# Editing an antibody against a bacterial protein annotated as viral A-type inclusion protein

Target, viral A-type inclusion protein: MRKLFFVCVLSLSVLACKEKETKAETQEGPTQMEQVMETHDELMPQMSTIAQYINKLEMTMDSTKVDTARLNAISDLKQANASMMQWMKDFGNAFESDEILNGAALSEEKKKLLNTFEANVNALKEEMNTAVENAEKTLDN

Starting antibody Fv, numbered sequentially along each chain: VH: QVQLQESGPGLVKPSQTLSLTCSFSGFSLSTYGNILGWIRQPSGKGLEWLAHISRRGSPDYNPSLKSRLTISKDTSKNQVSLKITSVTAADTAVYFCARKNFLLRKINSWGQGTLVTVSS VL: DIQMTQSTSSLSASVGDRVTITCRASQSVIGLLNWYQQKPGKAVKLLIYWADILHSGVPSRFSGSGSGTDYTLTISSLQQEDFATYFCQQAVTPPYTFGQGTKLEIK

Folding the sequences together gives this model.
């Protein structure tokens, strides 16, 4: 179930980012920033898995035959890793340390930006999961 | 301003439990993204990662030492502790507290270290 | 465990020299490779993370490069204050292993 929803990246109408805060809020659950970071934490072990599977797929490759399934699995893993690193770099550049780590309040512009990063990290989760699952199937053959 | 200060016993006898405490300031373990952990350096040797703990209290241990390690936190005291059971001379080292940025997977703050000697 | 190897344990150079320190991983670390500087009596300092990103406040004479299993730290014009031991570390999978270190001695 891979969704290509980049609709919130550009020309977001007021509908996509329309969330009004009326005053200082008492949040009973995790904030949006905390939810984004929980998804990131969930994906961190997958980066280790990706590295391990790239190594296994390359080390067990039969050099006498073209193995398209194995080559595609390696390519998907490398792409998923690149997507994760790019998200982390872009996210770290977009927000200040106290906003990420210490819960500092976000401007309205940064709240809209966080919606985009949330959508992108959820899409990244699907990309990484798919790449890992395909690699596992390929290694089982 | 981030500060990390290790404290430990200095000298521990073989077979006992080594207990270390890191007192910190300038950030909170209750805030998302802060990971505190321990790294050690035996005399004249390299650095060895031991353990990390996140705000949710999920520990992550060096697998070769996992059965002997316990990392815990006390957020009310701004402290993270490490216990190493059944110590031997091989556990003699300088022990560092370290703050890891979980997003960037880097150790951006280190304490000065505390020497622990295991000797009878 | 991923082994990190710094094949040179000690290196001597003069102020102004270009110095390169190498680090090899036993398997791909996918660019999650950090460099640290350790001086006697001082806290360890982060220099480079993700192979080639300079940490805030680190002088621009420091740079990193590499991919896969092979990584380097370069000091473009060695200064007297760069006398230290340099460690690489993989940040991919526990245990987050370090190289053995390269001691840089200033002639």
């Amino acid at each position: 179930m891979r969704k290509l929803f980049f609709v919130c990246v550009l020309s977001l109408s007021v509908l996509a980012c329309k969330e009004k805060e009326t005053k200082a809020e008492t949040q009973e659950g995790p904030t949006q920033m905390e939810q984004v970071m929980e998804t990131h934490d969930e994906l961190m072990p997958q980066m280790s898995t990706i590295a391990q599977y790239i190594n296994k797929l390359e080390m067990t490759m039969d050099s006498t035959k073209v193995d398209t399934a194995r080559l595609n699995a390696i390519s998907d893993l490398k792409q998923a890793n690149a997507s994760m690193m790019q998200w982390m770099k872009d996210f770290g550049n977009a927000f200040e340390s106290d906003e990420i780590l210490n819960g500092a309040a976000l401007s309205e512009e940064k709240k809209k930006l966080l919606n985009t990063f949330e959508a992108n990290v959820n899409a990244l989760k699907e990309e990484m999961n798919t790449a890992v699952e395909n690699a596992e199937k390929t290694l089982d053959n | 301003q981030v500060q990390l200060q290790e404290s430990g016993p200095g000298l521990v006898k073989p077979s006992q439990t080594l207990s270390l405490t890191c007192s910190f300031s300038g950030f909170s373990l209750s805030t998302y993204g802060n990971i505190l952990g321990w790294i050690r350096q035996p005399s004249g040797k390299g650095l060895e990662w031991l353990a990390h703990i996140s705000r949710r209290g999920s520990p992550d241990y060096n697998p070769s030492l996992k059965s002997r390690l316990t990392i815990s936190k006390d957020t009310s005291k701004n402290q993270v502790s490490l216990k190493i059971t059944s110590v031997t001379a091989a556990d003699t080292a300088v022990y560092f507290c370290a703050r890891k940025n979980f997003l960037l997977r880097k150790i951006n703050s280190w304490g000065q270290g505390t020497l622990v000697t295991v000797s009878s | 465990d991923i082994q990190m190897t710094q094949s040179t344990s000690s290196l001597s150079a003069s102020v102004g020299d270009r110095v390169t320190i190498t680090c090899r991983a036993s398997q791909s670390v996918i660019g999650l490779l950090n460099w640290y500087q350790q001086k006697p009596g001082k806290a360890v300092k982060l220099l480079i993370y993700w192979a080639d990103i300079l940490h805030s406040g680190v002088p621009s004479r420091f740079s990193g490069s590499g991919s896969g299993t092979d990584y380097t730290l370069t000091i473009s014009s060695l200064q007297q204050e760069d006398f230290a031991t340099y460690f690489c570390q993989q940040a991919v999978t526990p245990p987050y292993t370090f190289g053995q270190g390269t001691k840089l001695e200033i002639k």

Every structure and binding outcome here is computed, not measured.

## Variant 1

Are heavy Y32L, F102L and L103R, with light G31W, a help, a hindrance or neither?

Prediction: A hindrance. Neither this variant nor the starting antibody settles into a reliable position on the target, so contacts cannot explain why. The start remains the baseline, the best design so far.

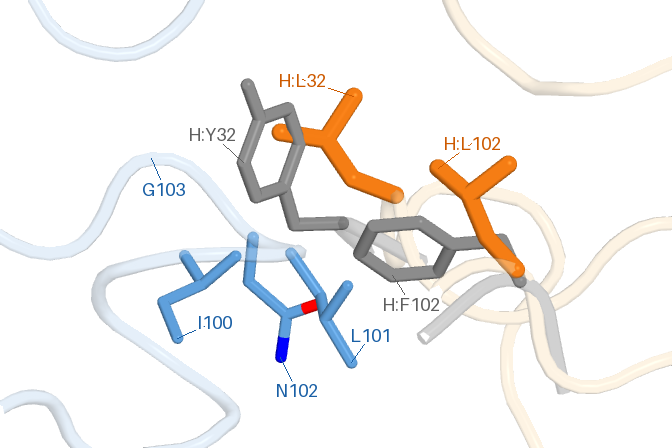
Heavy Y32L and F102L near target I100, L101 and N102, with the old binder overlaid on the new pose, old side chains gray, new ones orange and target residues blue. These views use one predicted model apiece and draw its polar contacts as dashes; the text goes by what most predictions agree on, which may be fewer bonds.

## Variant 2

Is light L32F affinity-enhancing, affinity-reducing or neutral?

Prediction: Affinity-reducing. With this larger, aromatic side chain in CDR-L1, the antibody's placement remains too uncertain to interpret. The edit is dropped.

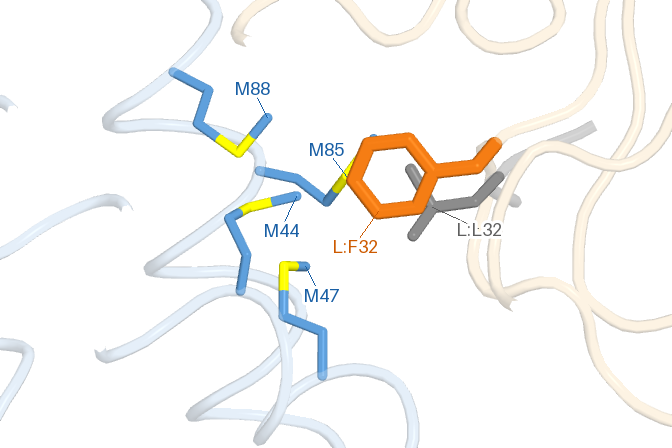
Light L32F with target M44, M47, M85 and M88.

## Variant 3

What binding outcome is expected from heavy Y32R, L103F and N108D, plus light I30L?

Prediction: Likely improved over the baseline. A well-defined complex emerges. In CDR-H1, heavy R32 lies against target M37 and forms salt bridges with the acidic E38 and D41. In CDR-H3, heavy F103 rests on target M37 and H40, while heavy D108 makes no lasting contact. Light L30 meets target A51 and N81, with a backbone hydrogen bond to the latter.

Charge pairing and hydrophobic packing plausibly anchor the antibody on these helices, though no single edit can take the credit. All four carry forward.

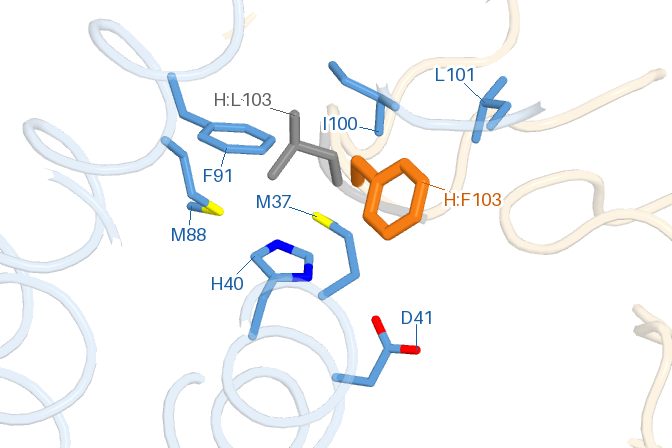
Heavy L103F with target residues including M37, H40, M88 and F91.

## Variant 4

Is binding preserved, improved or reduced by light L32F on this new baseline?

Prediction: Reduced. Light L32 sits against target M47 and M85, and with phenylalanine there the complex loses its definition. The rigid ring may not fit the interface as it is currently arranged. Leucine stays.

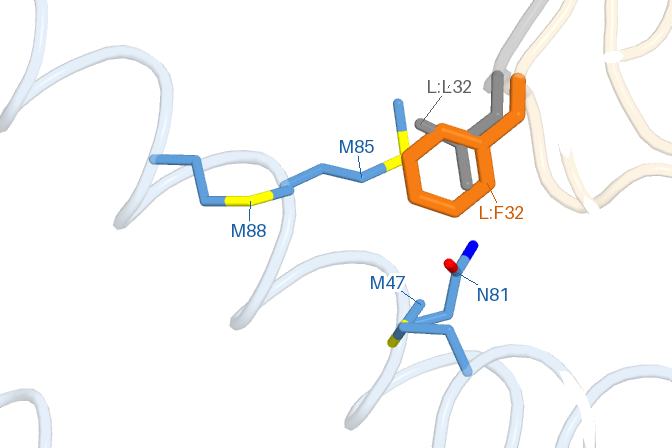
Light L32F with target M47, N81, M85 and M88.

## Variant 5

What do heavy R32K, F102L, F103D and R105N do to binding?

Prediction: They impair it. In the baseline, heavy R32 supplies salt bridges, heavy F102 and F103 cover target M37, H40, D41 and M44, and heavy R105 touches target M44 and M47 while hydrogen-bonding to the M44 backbone.

The variant has no dependable pose and is discarded. Losing aromatic surface and placing an aspartate near an acidic helix could both contribute.

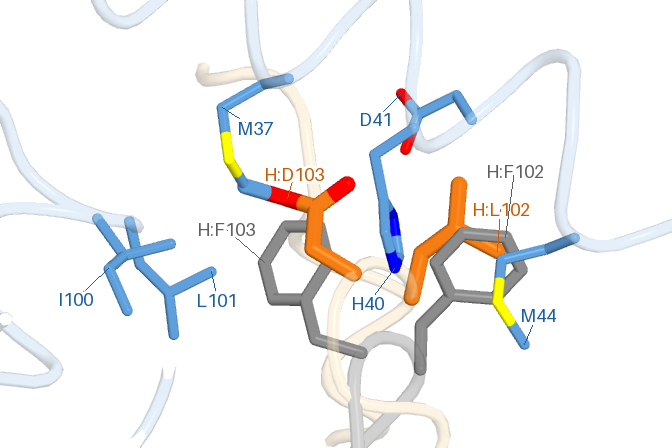
Heavy F103D and F102L with target residues including M37, H40, D41 and M44.

## Variant 6

Is complex formation favoured or disfavoured by heavy K106S?

Prediction: Favoured. Neither residue at this CDR-H3 position keeps in touch with the target. Elsewhere, light L30 gains target I50 and heavy F102 loses target H40. The smaller, uncharged serine may let the loop settle differently, but the contacts give no clear explanation. The edit is kept.

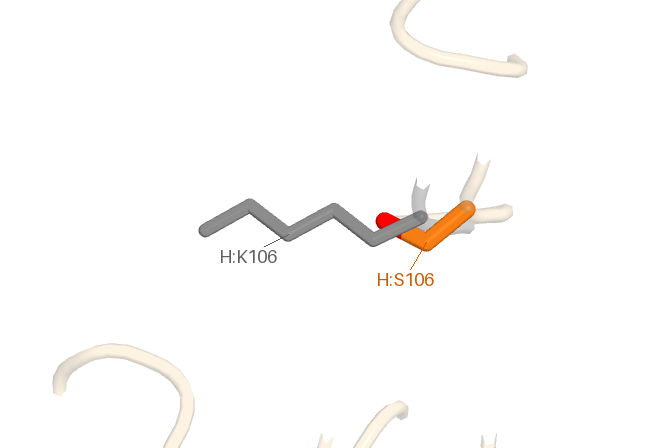
Heavy K106S, with no target residue near enough to draw.

## Variant 7

Does heavy N101L help binding, hinder it or do neither?

Prediction: It helps. This CDR-H3 position has no persistent target contact before or after. Replacing a polar amide with a hydrophobic side chain might support the loop's shape, although that is only an inference. Leucine joins the baseline.

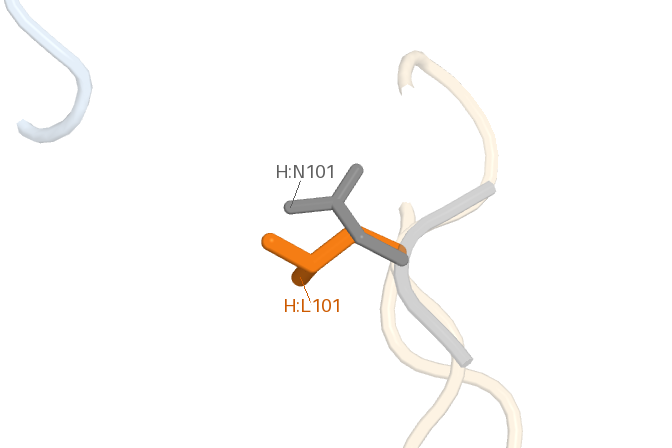
Heavy N101L, with no target residue close enough to appear.

## Variant 8

Does light V92I count as affinity-enhancing, affinity-reducing or neutral?

Prediction: Roughly neutral. In CDR-L3, valine already touches target M47. Isoleucine keeps that contact and reaches target S48, while light L30 picks up target I54. The added packing brings no clear predicted benefit, so valine stays.

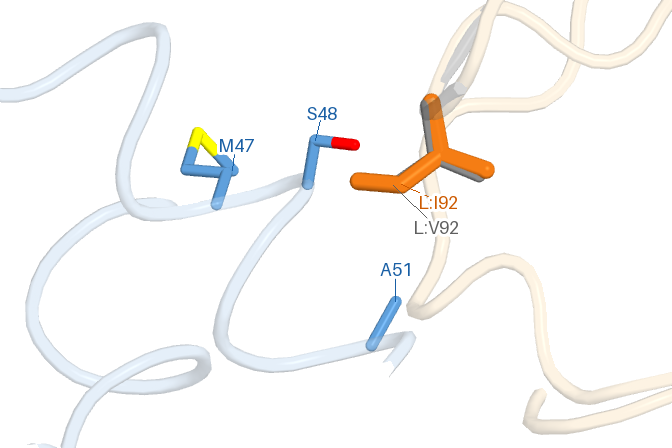
Light V92I with target M47, S48 and A51.

## Variant 9

How should binding compare with the baseline after heavy F103W and light L30P, D52I and V92A?

Prediction: Likely much impaired. Heavy F103 by now nestles among target H40, M88, F91 and G92. Light L30 contacts target I50, A51 and N81, light D52 in CDR-L2 pairs with target K89, and light V92 touches target M47.

After the edits, the antibody cannot be placed reliably. Tryptophan may crowd its site, proline may distort CDR-L1, isoleucine cannot form a salt bridge, and alanine offers less packing surface. These effects cannot be separated, and all four edits are dropped.

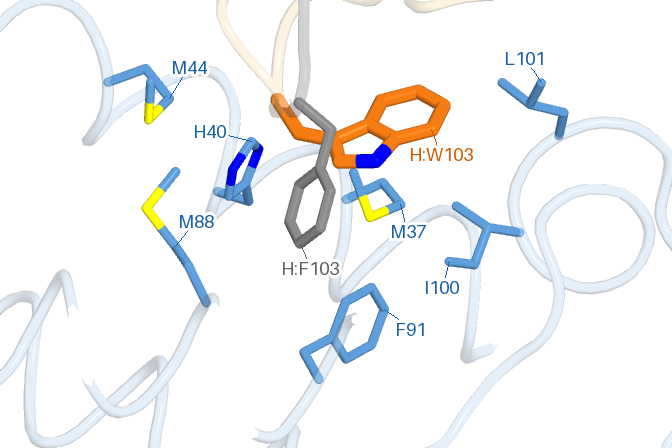
Heavy F103W with target residues including M37, H40, M88 and F91.

## Variant 10

Does heavy R32L preserve, improve or reduce binding?

Prediction: It reduces binding. Arginine's packing against target M37 and its salt bridges to E38 and D41 give way to glancing contact with target E34 and L101. This lone edit suggests that the acidic patch prefers a long, positive side chain to a purely hydrophobic one. Arginine stays.

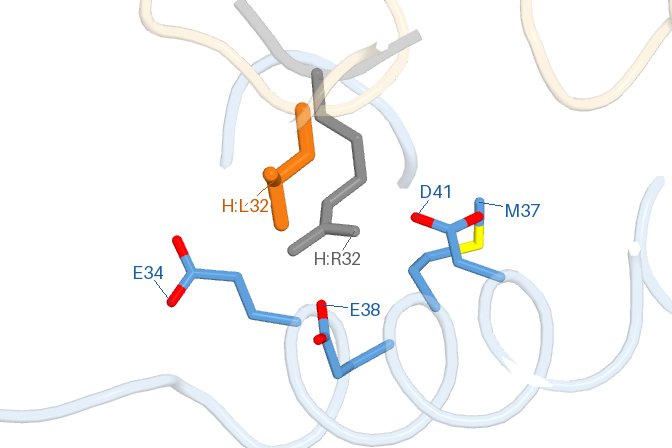
Heavy R32L with target E34, M37, E38 and D41.

## Variant 11

What effect does heavy L104Y have on binding?

Prediction: It enhances binding. Leucine has no stable partner on the target, whereas the longer tyrosine reaches target S97. Its CDR-H3 neighbours also gain: heavy L101 meets target L101, and heavy F103 adds target M37 and I100. The ring seems to help seat the whole loop, and it is carried forward.

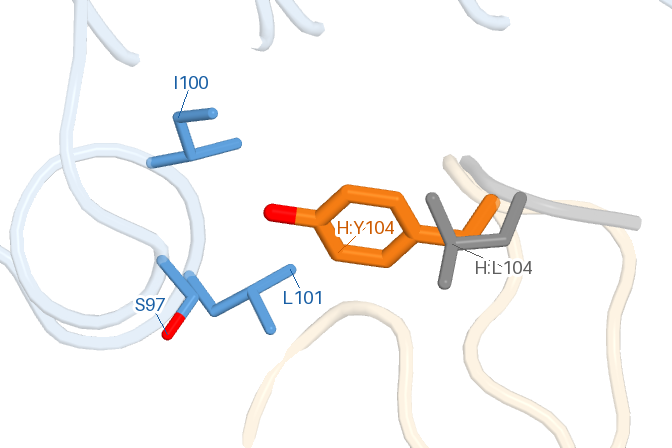
Heavy L104Y with target S97, I100 and L101.

## Variant 12

Do heavy R105S and light L32F together favour or disfavour complex formation?

Prediction: They favour it. Heavy R105 leans on target M44, which serine only grazes. Meanwhile, light F32 keeps leucine's contacts with target M47 and M85 and adds M44 and M88. Flexible, sulfur-containing methionines are good partners for an aromatic ring.

Light L32F alone fares worse in variants 2 and 4, so shrinking heavy 105 may make room for it. However, the baseline has also changed elsewhere, and heavy R105S is not tested alone. Both edits are kept.

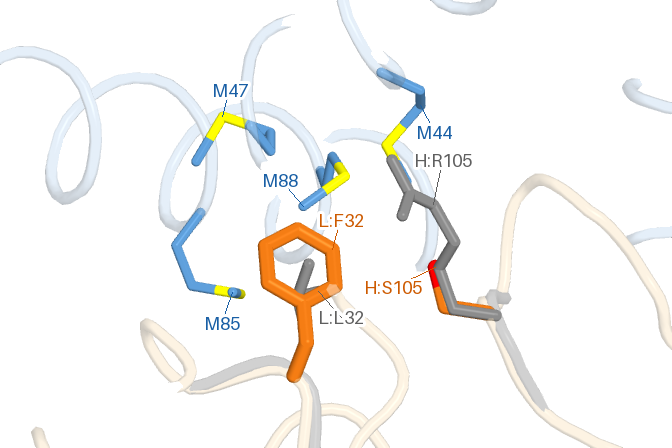
Light L32F and heavy R105S with target M44, M47, M85 and M88.

## Variant 13

What is the verdict on heavy T31N with F102Y: help, hindrance or neither?

Prediction: Neither, really. Heavy 31 trades packing against N102, in a target loop, for a hydrogen bond to it. Tyrosine at heavy 102 covers target D41 and M44 as phenylalanine does. The same partners stay engaged, and the baseline stands.

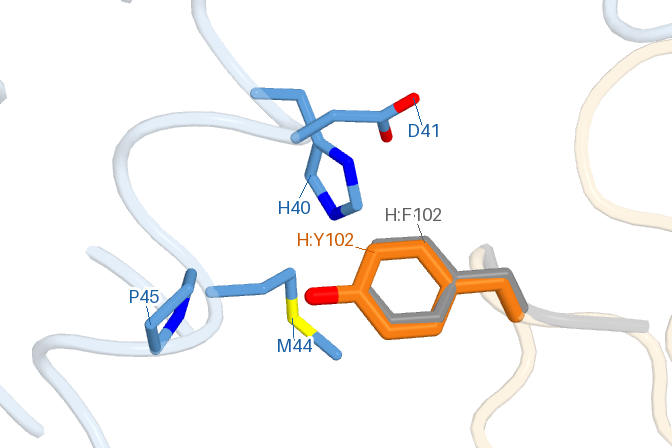
Heavy F102Y with target H40, D41, M44 and P45.

## Variant 14

Are heavy F102R, F103Y and S105T, with light W50P, affinity-enhancing, affinity-reducing or neutral?

Prediction: Strongly affinity-reducing. Heavy R102 forms a salt bridge with target D41 but gives up M44. Heavy Y103 retains only target H40 and I100, losing M37, M88, F91 and G92. Heavy T105, like serine, just brushes target M44.

In CDR-L2, light W50 spans target M85, M88 and K89, with a backbone hydrogen bond to K89, whereas proline keeps only M85. Contacts with target S97 and N55 also disappear. The new charge pair apparently cannot offset so much lost packing. None of these edits is kept.

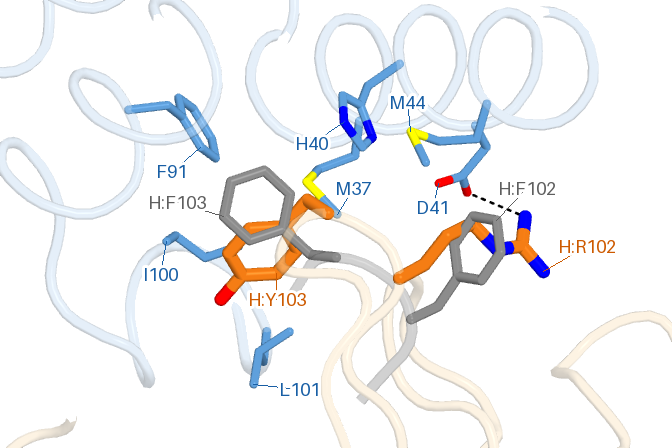
Heavy F103Y and F102R with target residues including H40, D41, M44 and I100.

## Variant 15

What is the expected binding outcome of heavy F102Y with light T93S?

Prediction: Likely comparable to the baseline. Either ring at heavy 102 lies against target D41 and M44. In CDR-L3, serine preserves threonine's hydrogen bond to target S48, suggesting that the methyl group matters little. The baseline is unchanged.

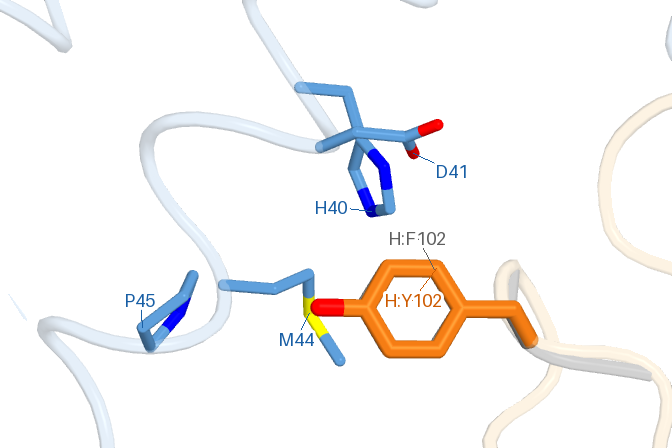
Heavy F102Y beside target H40, D41, M44 and P45.

## Variant 16

Is binding preserved, improved or reduced following light T93N?

Prediction: Essentially preserved. Asparagine also hydrogen-bonds to target S48 and adds some packing there. A small polar side chain appears sufficient, and threonine stays.

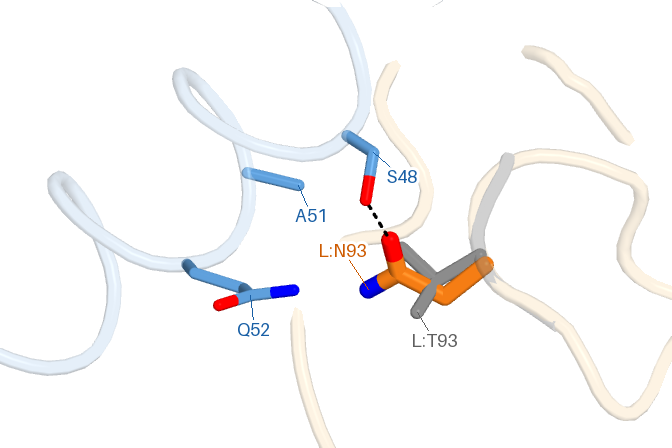
Light T93N with target S48, A51 and Q52.

## What this target wants

The best design is variant 12: VH: QVQLQESGPGLVKPSQTLSLTCSFSGFSLSTRGNILGWIRQPSGKGLEWLAHISRRGSPDYNPSLKSRLTISKDTSKNQVSLKITSVTAADTAVYFCARKLFFYSSIDSWGQGTLVTVSS VL: DIQMTQSTSSLSASVGDRVTITCRASQSVLGFLNWYQQKPGKAVKLLIYWADILHSGVPSRFSGSGSGTDYTLTISSLQQEDFATYFCQQAVTPPYTFGQGTKLEIK

It carries heavy Y32R, N101L, L103F, L104Y, R105S, K106S and N108D, plus light I30L and L32F. Its interface is confidently modelled, and its predicted binding is far better than the start's.

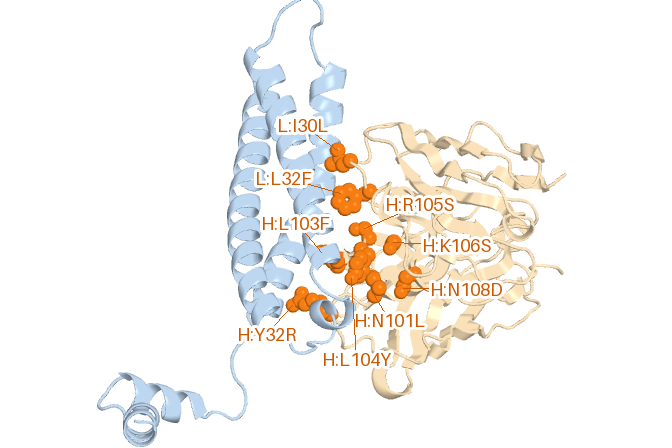
The final complex, with the target pale blue, the binder pale orange and side chains that differ from the start as orange spheres.

The predictions favour aromatic packing on the target's methionine-rich helices. Heavy F103, light F32 and light W50 share target M37, M44, M47, M85 and M88, while heavy 102 accepts phenylalanine or tyrosine. Heavy Y104 and light L30 extend the contact surface. Light F32 is favoured only in a later setting that includes a small serine at heavy 105.

They also favour complementary charges: heavy R32 against target E38 and D41, heavy R56 against target E38, and light D52 against target K89. Light 93 can offer target S48 a hydrogen bond from threonine, serine or asparagine. Leucine at heavy 101 and serine at heavy 106 appear to help indirectly.

The predictions argue against replacing heavy R32 with leucine, or enlarging light 32 while heavy 105 is still arginine. More tentatively, since these edits come in groups, they disfavour charged residues at heavy 103 and prolines at light 30 or 50.